# Mutations in a nanobody designed against ribosomal protein bS20

The target was small ribosomal subunit protein bS20 from an unclassified Candidatus Omnitrophota bacterium.

Target sequence, possibly one domain of the protein: MPNTRSAYRQLKKSRKRAQRNKAVRSELKTRIKKMKKLLAENKLQEAEEYFRIVEKRLMQAASKNIIHKNKASRHISRLHTLLNQARNPSTN

Starting nanobody, numbered sequentially along the chain: QVQLQESGGGLVQAGGSLRLSCATSTHLSNFNAFAWFRQAPGKEREFVAVLRRLLESTDYANSVKNRFTISRDNAKNTVYLQMNSLKPEDTAVYYCAASRRLNAGRDESQYDNWGQGTQVTVSS

A model of the two together, with the target as the first chain:
Amino acid sequence: MPNTRSAYRQLKKSRKRAQRNKAVRSELKTRIKKMKKLLAENKLQEAEEYFRIVEKRLMQAASKNIIHKNKASRHISRLHTLLNQARNPSTN
Amino acid sequence: QVQLQESGGGLVQAGGSLRLSCATSTHLSNFNAFAWFRQAPGKEREFVAVLRRLLESTDYANSVKNRFTISRDNAKNTVYLQMNSLKPEDTAVYYCAASRRLNAGRDESQYDNWGQGTQVTVSS
Repeated sequence: MPNTRSAYRQLKKSRKRAQRNKAVRSELKTRIKKMKKLLAENKLQEAEEYFRIVEKRLMQAASKNIIHKNKASRHISRLHTLLNQARNPSTN
Repeated sequence: QVQLQESGGGLVQAGGSLRLSCATSTHLSNFNAFAWFRQAPGKEREFVAVLRRLLESTDYANSVKNRFTISRDNAKNTVYLQMNSLKPEDTAVYYCAASRRLNAGRDESQYDNWGQGTQVTVSS
């Protein structure tokens, strides 16, 4: 239990921030899954457009420290590689 | 040369279950997709299921949806097909196939490595 009015307000803010951050992480997982689904369905133009949305959201989440910047960079790089592979499936 | 070897086929009564295995001679990470196809006597080979590794997606023929499950075990370099609620119509030779294509799907021409098949016979 909070012991003072100030401690109570800080606890309330911390819980609200945690709920928001959890929702953003869940949104990111959903967007990554949708990107992979578009690629599996060979919807390349939609996947190219959607990649820009996912990239922006990952960068925003990293800038707010909701996810580690290295995690965001890995997701962006991996998704970009998958998109390029889908464009050129028989390069070698 | 990469080898795919199916096992686990046999005779089973309608309503029964079987799990097919497909062992590869190499790491599963060398391929982007794994699939099962089947061929009943006098019919063309038809798609059953696909697992796409990097895209983390699966697809199933409508005739086996909710009865069959494709999966893999990376440590054992093995792909599985769990077949439940088997019907006489599922009787066929089942083939494991692998593709380097990221988004390989239902078209058998997308698969460049094939096993020799395992017989599944479902009695009424």

Every structure and effect here was computed: a model's prediction, not a laboratory assay, decided each verdict.

Mutant 1. The first mutation, p.Leu55Arg in the nanobody's CDR2, was predicted to be strongly deleterious. Leu55 had rested against target Lys36, Leu39 and Ala40, and with arginine there the model could not place the nanobody reliably. A positive charge beside a lysine and a nonpolar helix surface was probably a poor exchange for leucine. The starting design remained the current lead.

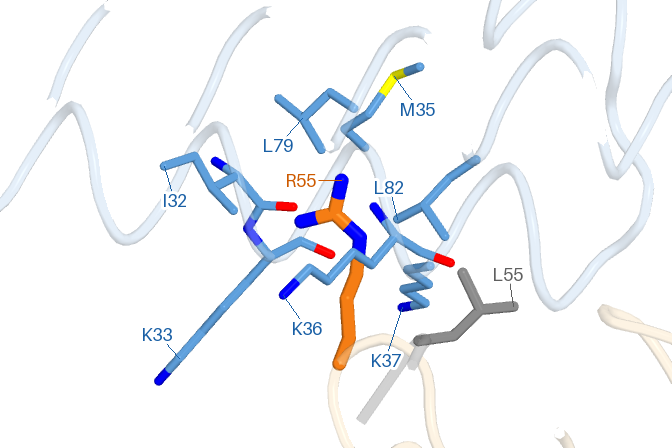
The p.Leu55Arg mutant laid onto the earlier design's pose near target Lys36, Lys37 and Leu82, with the old side chain gray, the new one orange and target residues blue. Each close-up shows one of several predicted models, with close polar atoms joined by dashes; some don't hold up in repeat predictions, and the text doesn't count them.

Mutant 2. With p.Leu102Met, in CDR3, computed binding went down. Leu102 had lain against target Leu82 and Ala86, whereas the mutant had no dependable docking position. Methionine is also hydrophobic, but it is unbranched and more flexible, so this patch may have needed a particular shape as well as a nonpolar surface. The mutation was dropped.

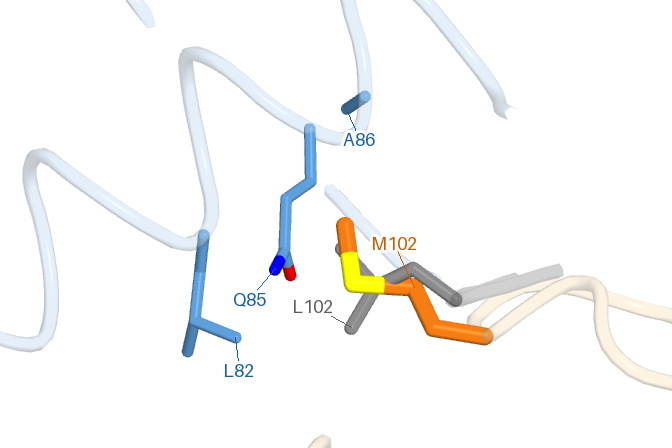
Close-up of p.Leu102Met with target Leu82, Gln85 and Ala86.

Mutant 3. Combining p.Arg52Glu, p.Leu54Ile, p.Leu55Arg and p.Glu56Gln in CDR2 gave a far poorer predicted binder. In the current lead, Arg52 met target Ala40, Leu54 met Leu82, Leu55 covered Lys36, Leu39 and Ala40, and Glu56 formed a salt bridge with Lys36. No credible complex emerged for the mutant, and it was set aside. Arginine at 55 had been damaging alone, so the other mutations could not be judged, although glutamine at 56 could not have kept the salt bridge.

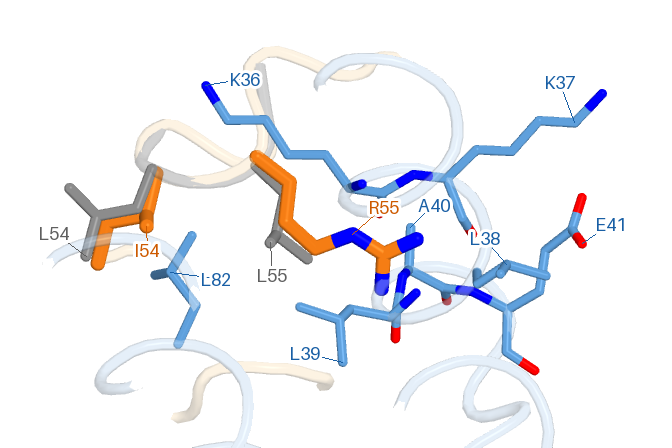
The p.Leu54Ile and p.Leu55Arg mutations laid onto the earlier design's pose, near target Lys36, Leu39, Ala40 and Leu82.

Mutant 4. After p.Leu102Asn, the nanobody was much less likely to bind, by the model. Its placement became uncertain, with nothing clearly replacing the contact of Leu102 with target Leu82 and Ala86. Asparagine is branched like leucine, but its amide needs hydrogen-bond partners that those side chains cannot supply, which may explain the loss. Leu102 stayed.

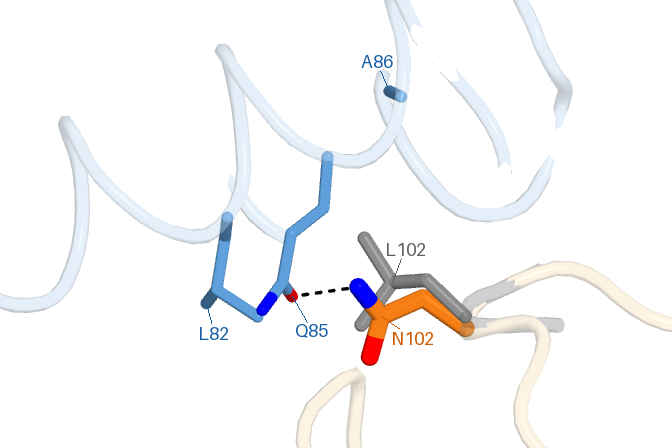
Close-up of p.Leu102Asn with target Leu82, Gln85 and Ala86.

Mutant 5. The CDR2 mutation p.Leu54Gln was predicted to be beneficial. Glutamine leaned on target Leu82 as leucine had, and the nanobody's Leu102 gained a contact with target Gln85. One reading was that position 54 lay at a partly exposed edge, where a side chain could pack with its carbon stem and leave a polar tip in water. This mutant became the current lead.

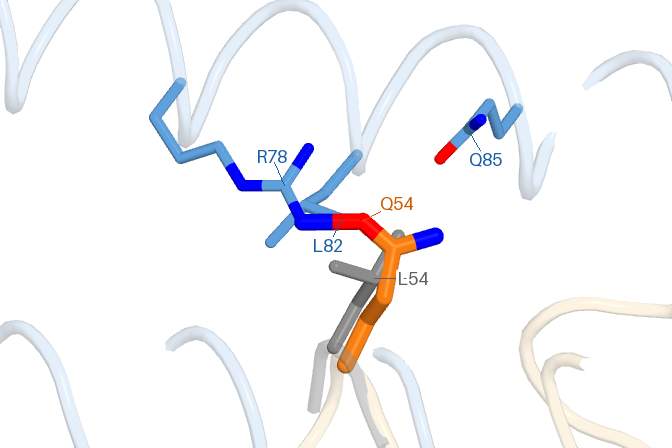
Close-up of p.Leu54Gln with target Arg78, Leu82 and Gln85.

Mutant 6. Computed binding fell sharply with p.Ser57Tyr, also in CDR2. Ser57 had only grazed target Ala40, and the tyrosine version could not be docked with any certainty. The large ring may have been hard to accommodate in this version of the nanobody, but the contacts gave no clear reason. The current lead was unchanged.

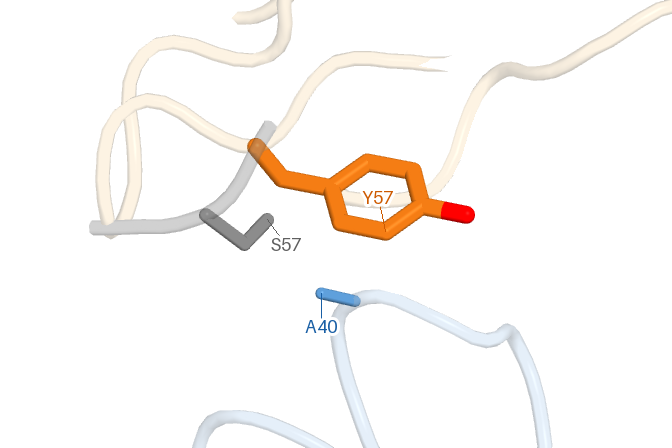
Close-up of p.Ser57Tyr with target Ala40.

Mutant 7. In CDR3, p.Arg101Leu was predicted to be neutral. Arginine had just brushed Pro89, in a target loop beyond the end of a helix, and leucine did the same. Since swapping a charged side chain for a hydrophobic one mattered so little, neither seemed to contribute much at that distance. Arg101 was retained.

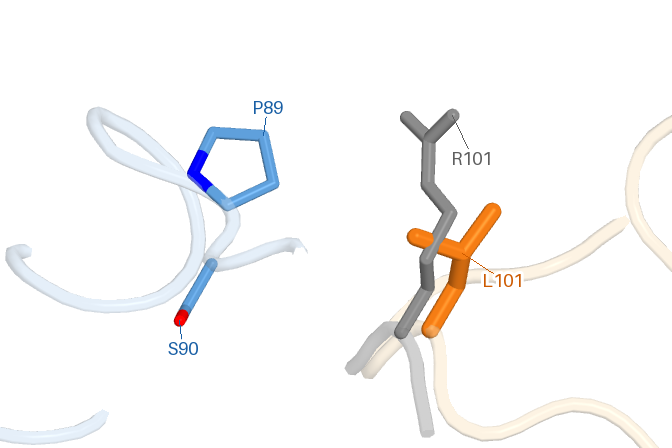
Close-up of p.Arg101Leu with target Pro89 and Ser90.

Mutant 8. The CDR2 mutation p.Arg52Tyr made a better predicted binder. Both side chains sat against target Ala40, but the nanobody's Leu55 now also reached target Leu82. A flat, uncharged ring plausibly covered the alanine methyl group better than arginine did, and may have helped seat the loop. This mutant, carrying Tyr52 and Gln54, took over as the current lead.

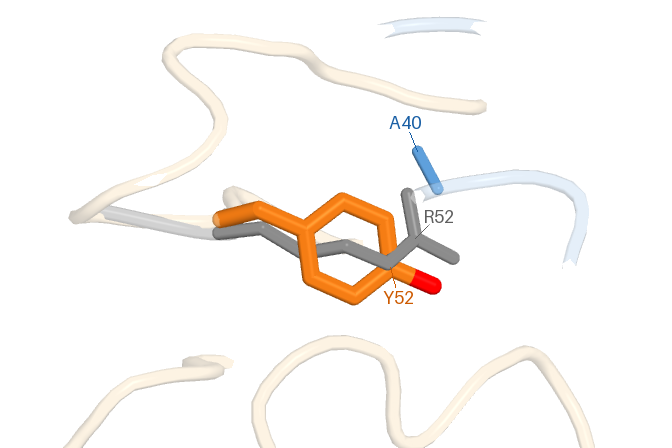
Close-up of p.Arg52Tyr with target Ala40.

Mutant 9. With p.Ser57Tyr in CDR2 and p.Arg101Ile, p.Leu102Val and p.Asp112Thr in CDR3, computed binding went up. Tyr57 lay against target Lys37 and Ala40, which serine had only skimmed, and Ile101 settled onto Pro89, replacing arginine's faint contact with Pro89 and Ser90. Val102 kept Gln85 and Ala86 but gave up Leu82. Position 112 made no lasting contact before or after, and the nanobody's Asn103 stopped packing against target Ala40. Closer nonpolar packing at 57 and 101 may have helped, but no single mutation could take the credit. Tyrosine at 57 had been very costly in mutant 6, so its effect apparently depended on its surroundings, which now included Tyr52. All four mutations entered the current lead.

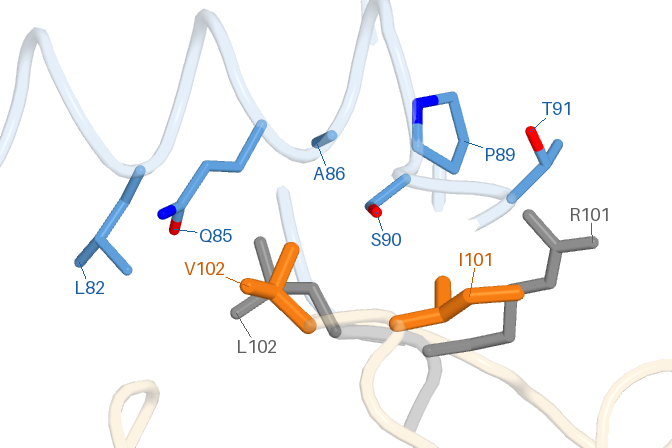
Close-up of p.Leu102Val and p.Arg101Ile with target Leu82, Gln85, Ala86 and Pro89.

Mutant 10. The set p.Gln54Asn, p.Leu55Asn, p.Tyr57Phe and p.Ile101Pro was predicted to be severely deleterious. The original residues had covered target Lys36, Lys37, Leu39, Ala40, Leu82 and Pro89, and the model found no convincing arrangement without them. A polar amide in place of the well-packed Leu55 was one suspect, and a proline constraining the CDR3 backbone was another. The causes could not be separated, and none of the mutations was kept.

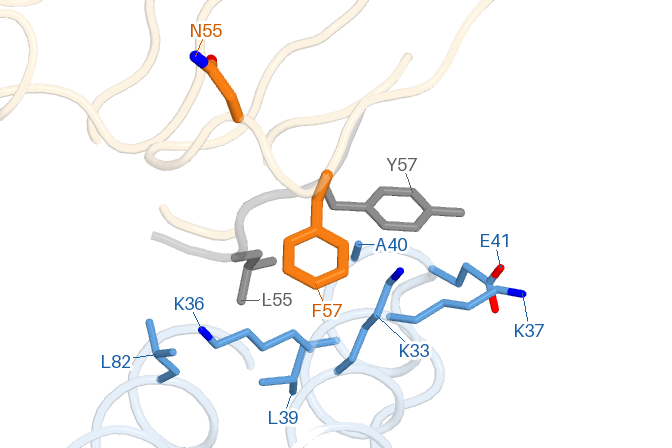
The p.Tyr57Phe and p.Leu55Asn mutations laid onto the earlier design's pose, near target Lys36, Lys37, Leu39, Ala40 and Leu82.

Mutant 11. A nanobody carrying p.Tyr52Asp, p.Leu55Glu, p.Tyr57Phe and p.Ile101Leu was far less likely to bind, by the model. Its position on the target was unresolved. Acidic residues might seem to suit a lysine-rich helix, but Tyr52 had covered target Ala40, and Leu55 had covered Leu39, Ala40 and Leu82 as well as Lys36. Carboxylates are costly to bury against nonpolar groups, though the changes facing Lys37 and Pro89 could also have contributed. The current lead stood.

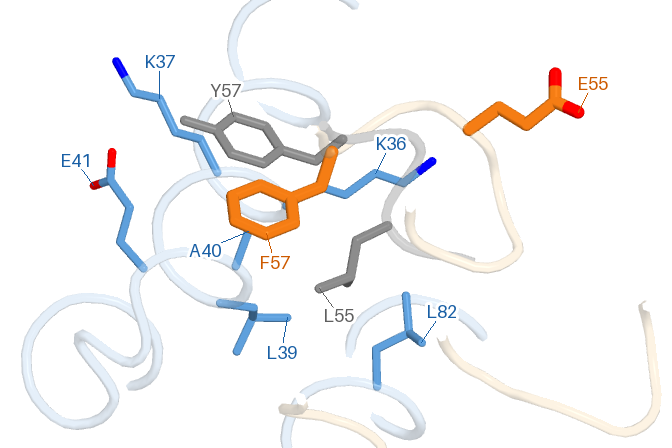
The p.Leu55Glu and p.Tyr57Phe mutations laid onto the earlier design's pose, near target Lys36, Lys37, Leu39, Ala40 and Leu82.

Mutant 12. Computed binding dropped steeply with p.Asn103Gly in CDR3. Asn103 had hydrogen-bonded to the backbone of target Leu39 and to Asn42, where a helix gave way to a loop. Glycine has no side chain to offer there and makes a loop more flexible, and the mutant had no well-defined binding mode. Those hydrogen bonds probably helped to anchor CDR3, and Asn103 stayed.

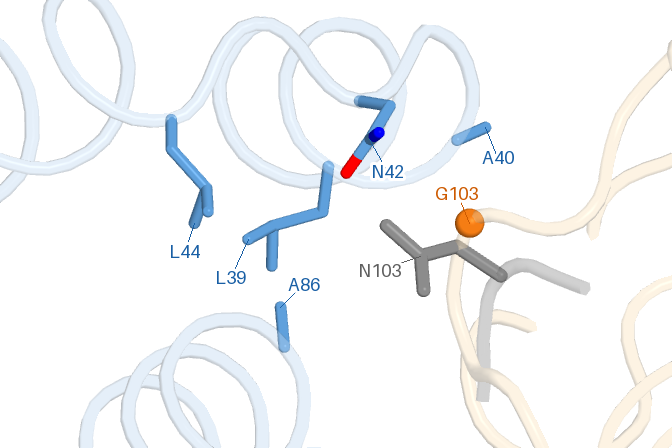
Close-up of p.Asn103Gly with target Leu39, Ala40 and Asn42.

Mutant 13. On its own, p.Tyr52Asp produced a much poorer predicted binder. Tyrosine had covered target Ala40, while the short, charged aspartate made no consistent contact. The rest of the nanobody adjusted: Tyr57 lost target Lys37, Val102 traded Gln85 for Leu82, and Asn103 gained a hydrogen bond to the Ala40 backbone. The gains did not compensate, suggesting that position 52 needed enough bulk to reach Ala40 and support the neighbouring contacts. Tyr52 was kept.

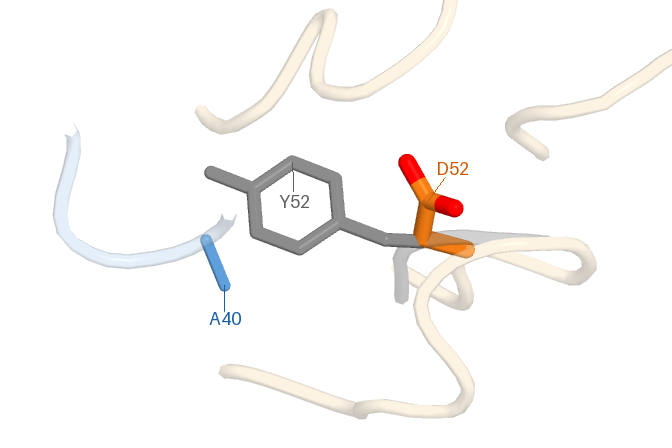
Close-up of p.Tyr52Asp with target Ala40.

Mutant 14. The model predicted p.Leu55Tyr to be strongly deleterious. Leucine had fitted among target Lys36, Leu39, Ala40 and Leu82, but tyrosine yielded no trustworthy complex. The space between these two helical segments was probably unsuited to a long, rigid ring with a polar tip. The current lead kept its leucine.

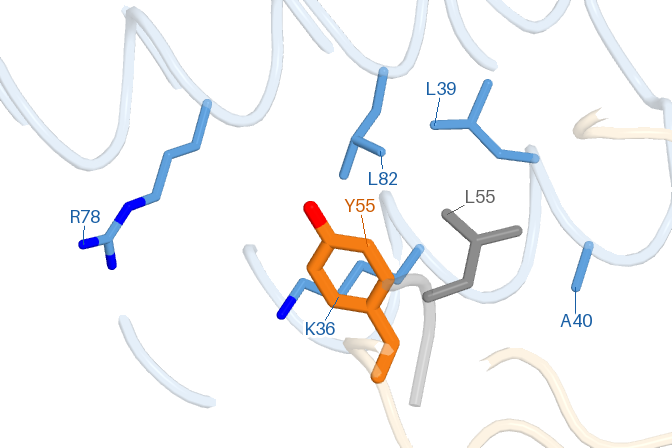
The p.Leu55Tyr mutant laid onto the earlier design's pose, near target Lys36, Leu39, Ala40 and Leu82.

Mutant 15. With p.Asn103Tyr, binding became far less likely, by the model. No reliable arrangement replaced the one in which Asn103 hydrogen-bonded to the target's Leu39 backbone and Asn42. Tyrosine can form hydrogen bonds, but its hydroxyl lies much farther out than asparagine's amide. Together with the glycine result, this suggested a need for a short polar side chain, and the mutation was discarded.

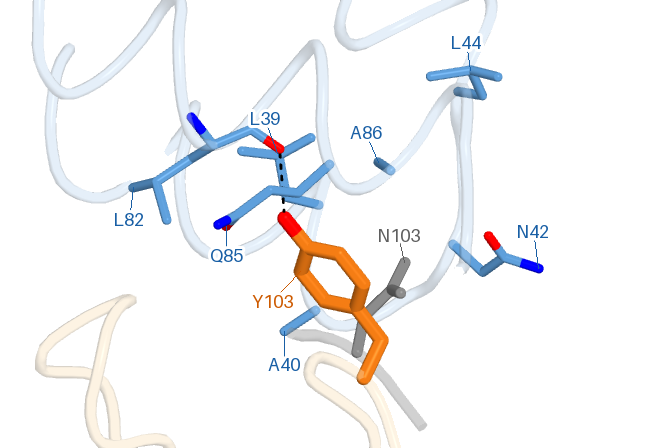
Close-up of p.Asn103Tyr with target Leu39, Ala40, Asn42 and Leu44.

Mutant 16. Computed binding was essentially unchanged by p.Gln54Arg. Arginine preserved glutamine's contact with target Leu82 and added a hydrogen bond to Gln85. An exposed hydrogen bond competes with water and can be worth little, which may be why it brought no advantage. The result fitted the idea that position 54 welcomed a long stem with a polar end. Gln54 remained in the current lead.

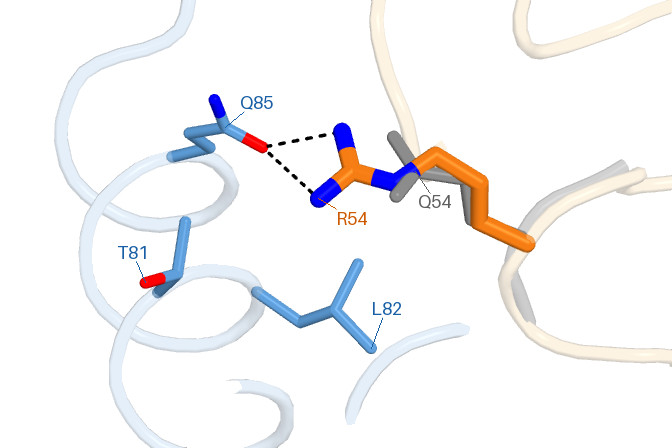
Close-up of p.Gln54Arg with target Thr81, Leu82 and Gln85.

Mutant 17. Next came p.Val102Ala, a far poorer predicted binder. Valine had pressed against target Gln85 and Ala86, and with alanine the model no longer settled on a pose. A lone methyl group was probably too small to fill the space. Of the residues tried here, only the branched, hydrophobic leucine and valine had supported a well-defined complex. Val102 was retained.

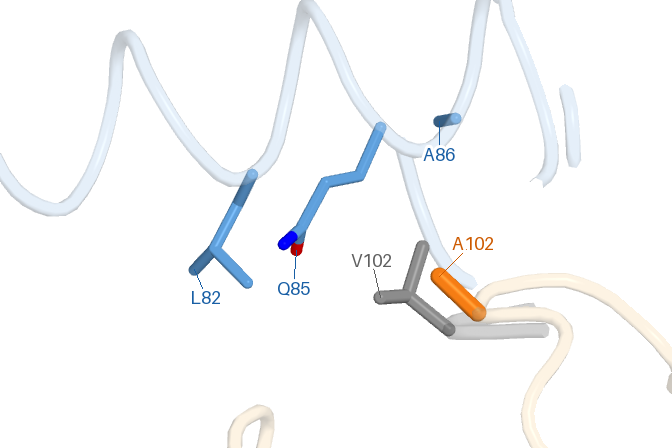
The p.Val102Ala mutant laid onto the earlier design's pose, near target Leu82, Gln85 and Ala86.

Mutant 18. The mutation p.Leu55Met was predicted to be highly deleterious. Methionine still lay against target Lys36, Leu39 and Ala40, but it lost the contact with Leu82. Leucine's forked end apparently spanned the two helical segments in a way that a flexible, straight chain did not. Hydrophobicity alone seemed insufficient, and the current lead did not change.

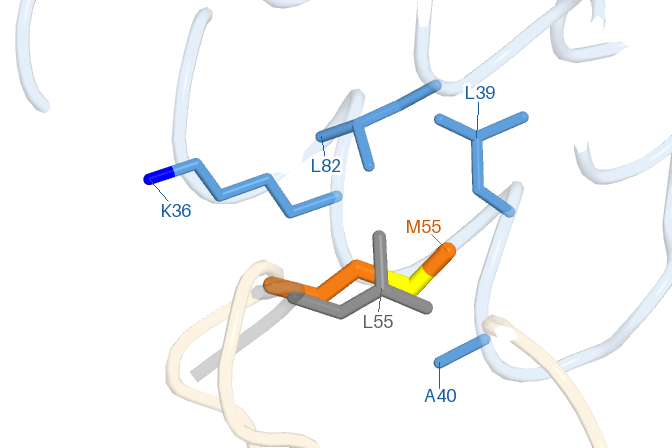
Close-up of p.Leu55Met with target Lys36, Leu39, Ala40 and Leu82.

Mutant 19. Computed binding went down with p.Tyr57Phe. Tyrosine had rested on target Lys37 and Ala40, whereas phenylalanine left Ala40 and lay along Lys33, Lys36 and Lys37. The hydroxyl had no identified hydrogen bond to the target, so the contacts did not establish its role, but it may have helped orient the ring toward Ala40. Tyr57 stayed.

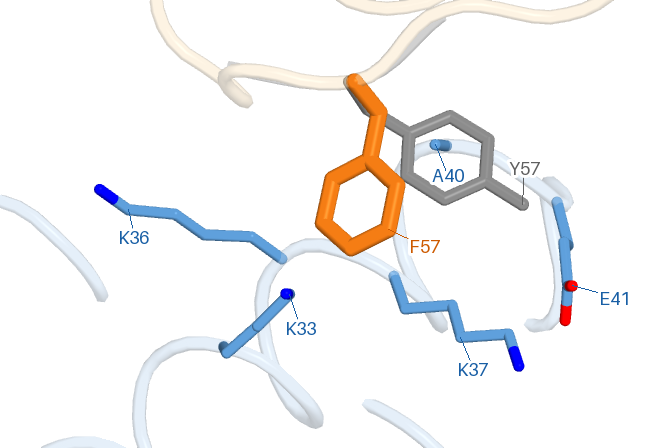
Close-up of p.Tyr57Phe with target Lys33, Lys36, Lys37 and Ala40.

The best design overall was mutant 9, which carried p.Arg52Tyr, p.Leu54Gln, p.Ser57Tyr, p.Arg101Ile, p.Leu102Val and p.Asp112Thr. It was a far better predicted binder than the starting nanobody, although the model was only moderately confident of its interface.

Final sequence: QVQLQESGGGLVQAGGSLRLSCATSTHLSNFNAFAWFRQAPGKEREFVAVLYRQLEYTDYANSVKNRFTISRDNAKNTVYLQMNSLKPEDTAVYYCAASRIVNAGRDESQYTNWGQGTQVTVSS

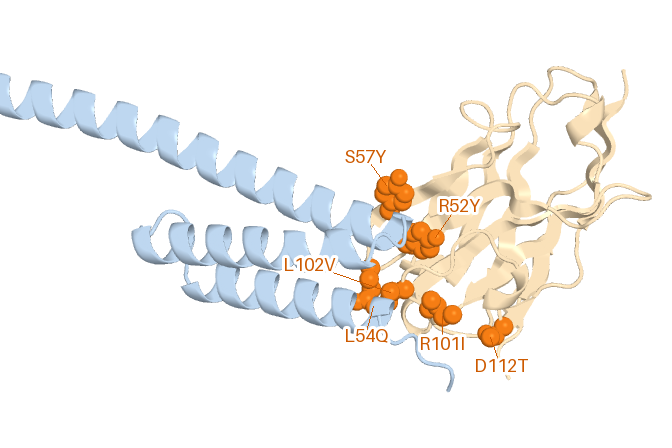
The whole final complex, with the target pale blue, the nanobody pale orange and the side chains that differ from the start shown as orange spheres.

Against this target, the predictions favored close nonpolar packing on the helical surface around Leu39, Ala40, Leu82 and Ala86, supported by well-placed polar contacts. Three nanobody positions appeared to carry much of the interface. Position 55 called for leucine, spanning target Lys36, Leu39, Ala40 and Leu82. Position 102 called for a branched hydrophobic residue, valine or leucine, against Gln85 and Ala86. Position 103 called for asparagine, hydrogen-bonded to the Leu39 backbone and Asn42.

Around that core, the model preferred tyrosine at nanobody position 52 over target Ala40, and glutamine or arginine at 54 beside Leu82. Tyrosine at 57 suited Lys37 and Ala40, but only in the later sequence context. Glu56 kept its salt bridge to Lys36 and Ile101 packed against Pro89, though neither was tested alone, and nothing showed that Thr112 mattered.

The predictions argued against arginine, tyrosine or even methionine at 55, against small, polar or unbranched side chains at 102, and against removing or greatly enlarging the side chain at 103. They also disfavored phenylalanine in place of Tyr57, and aspartate at 52 despite the target's many lysines. What they favored most consistently was a side chain whose shape and chemistry both matched the patch directly opposite it.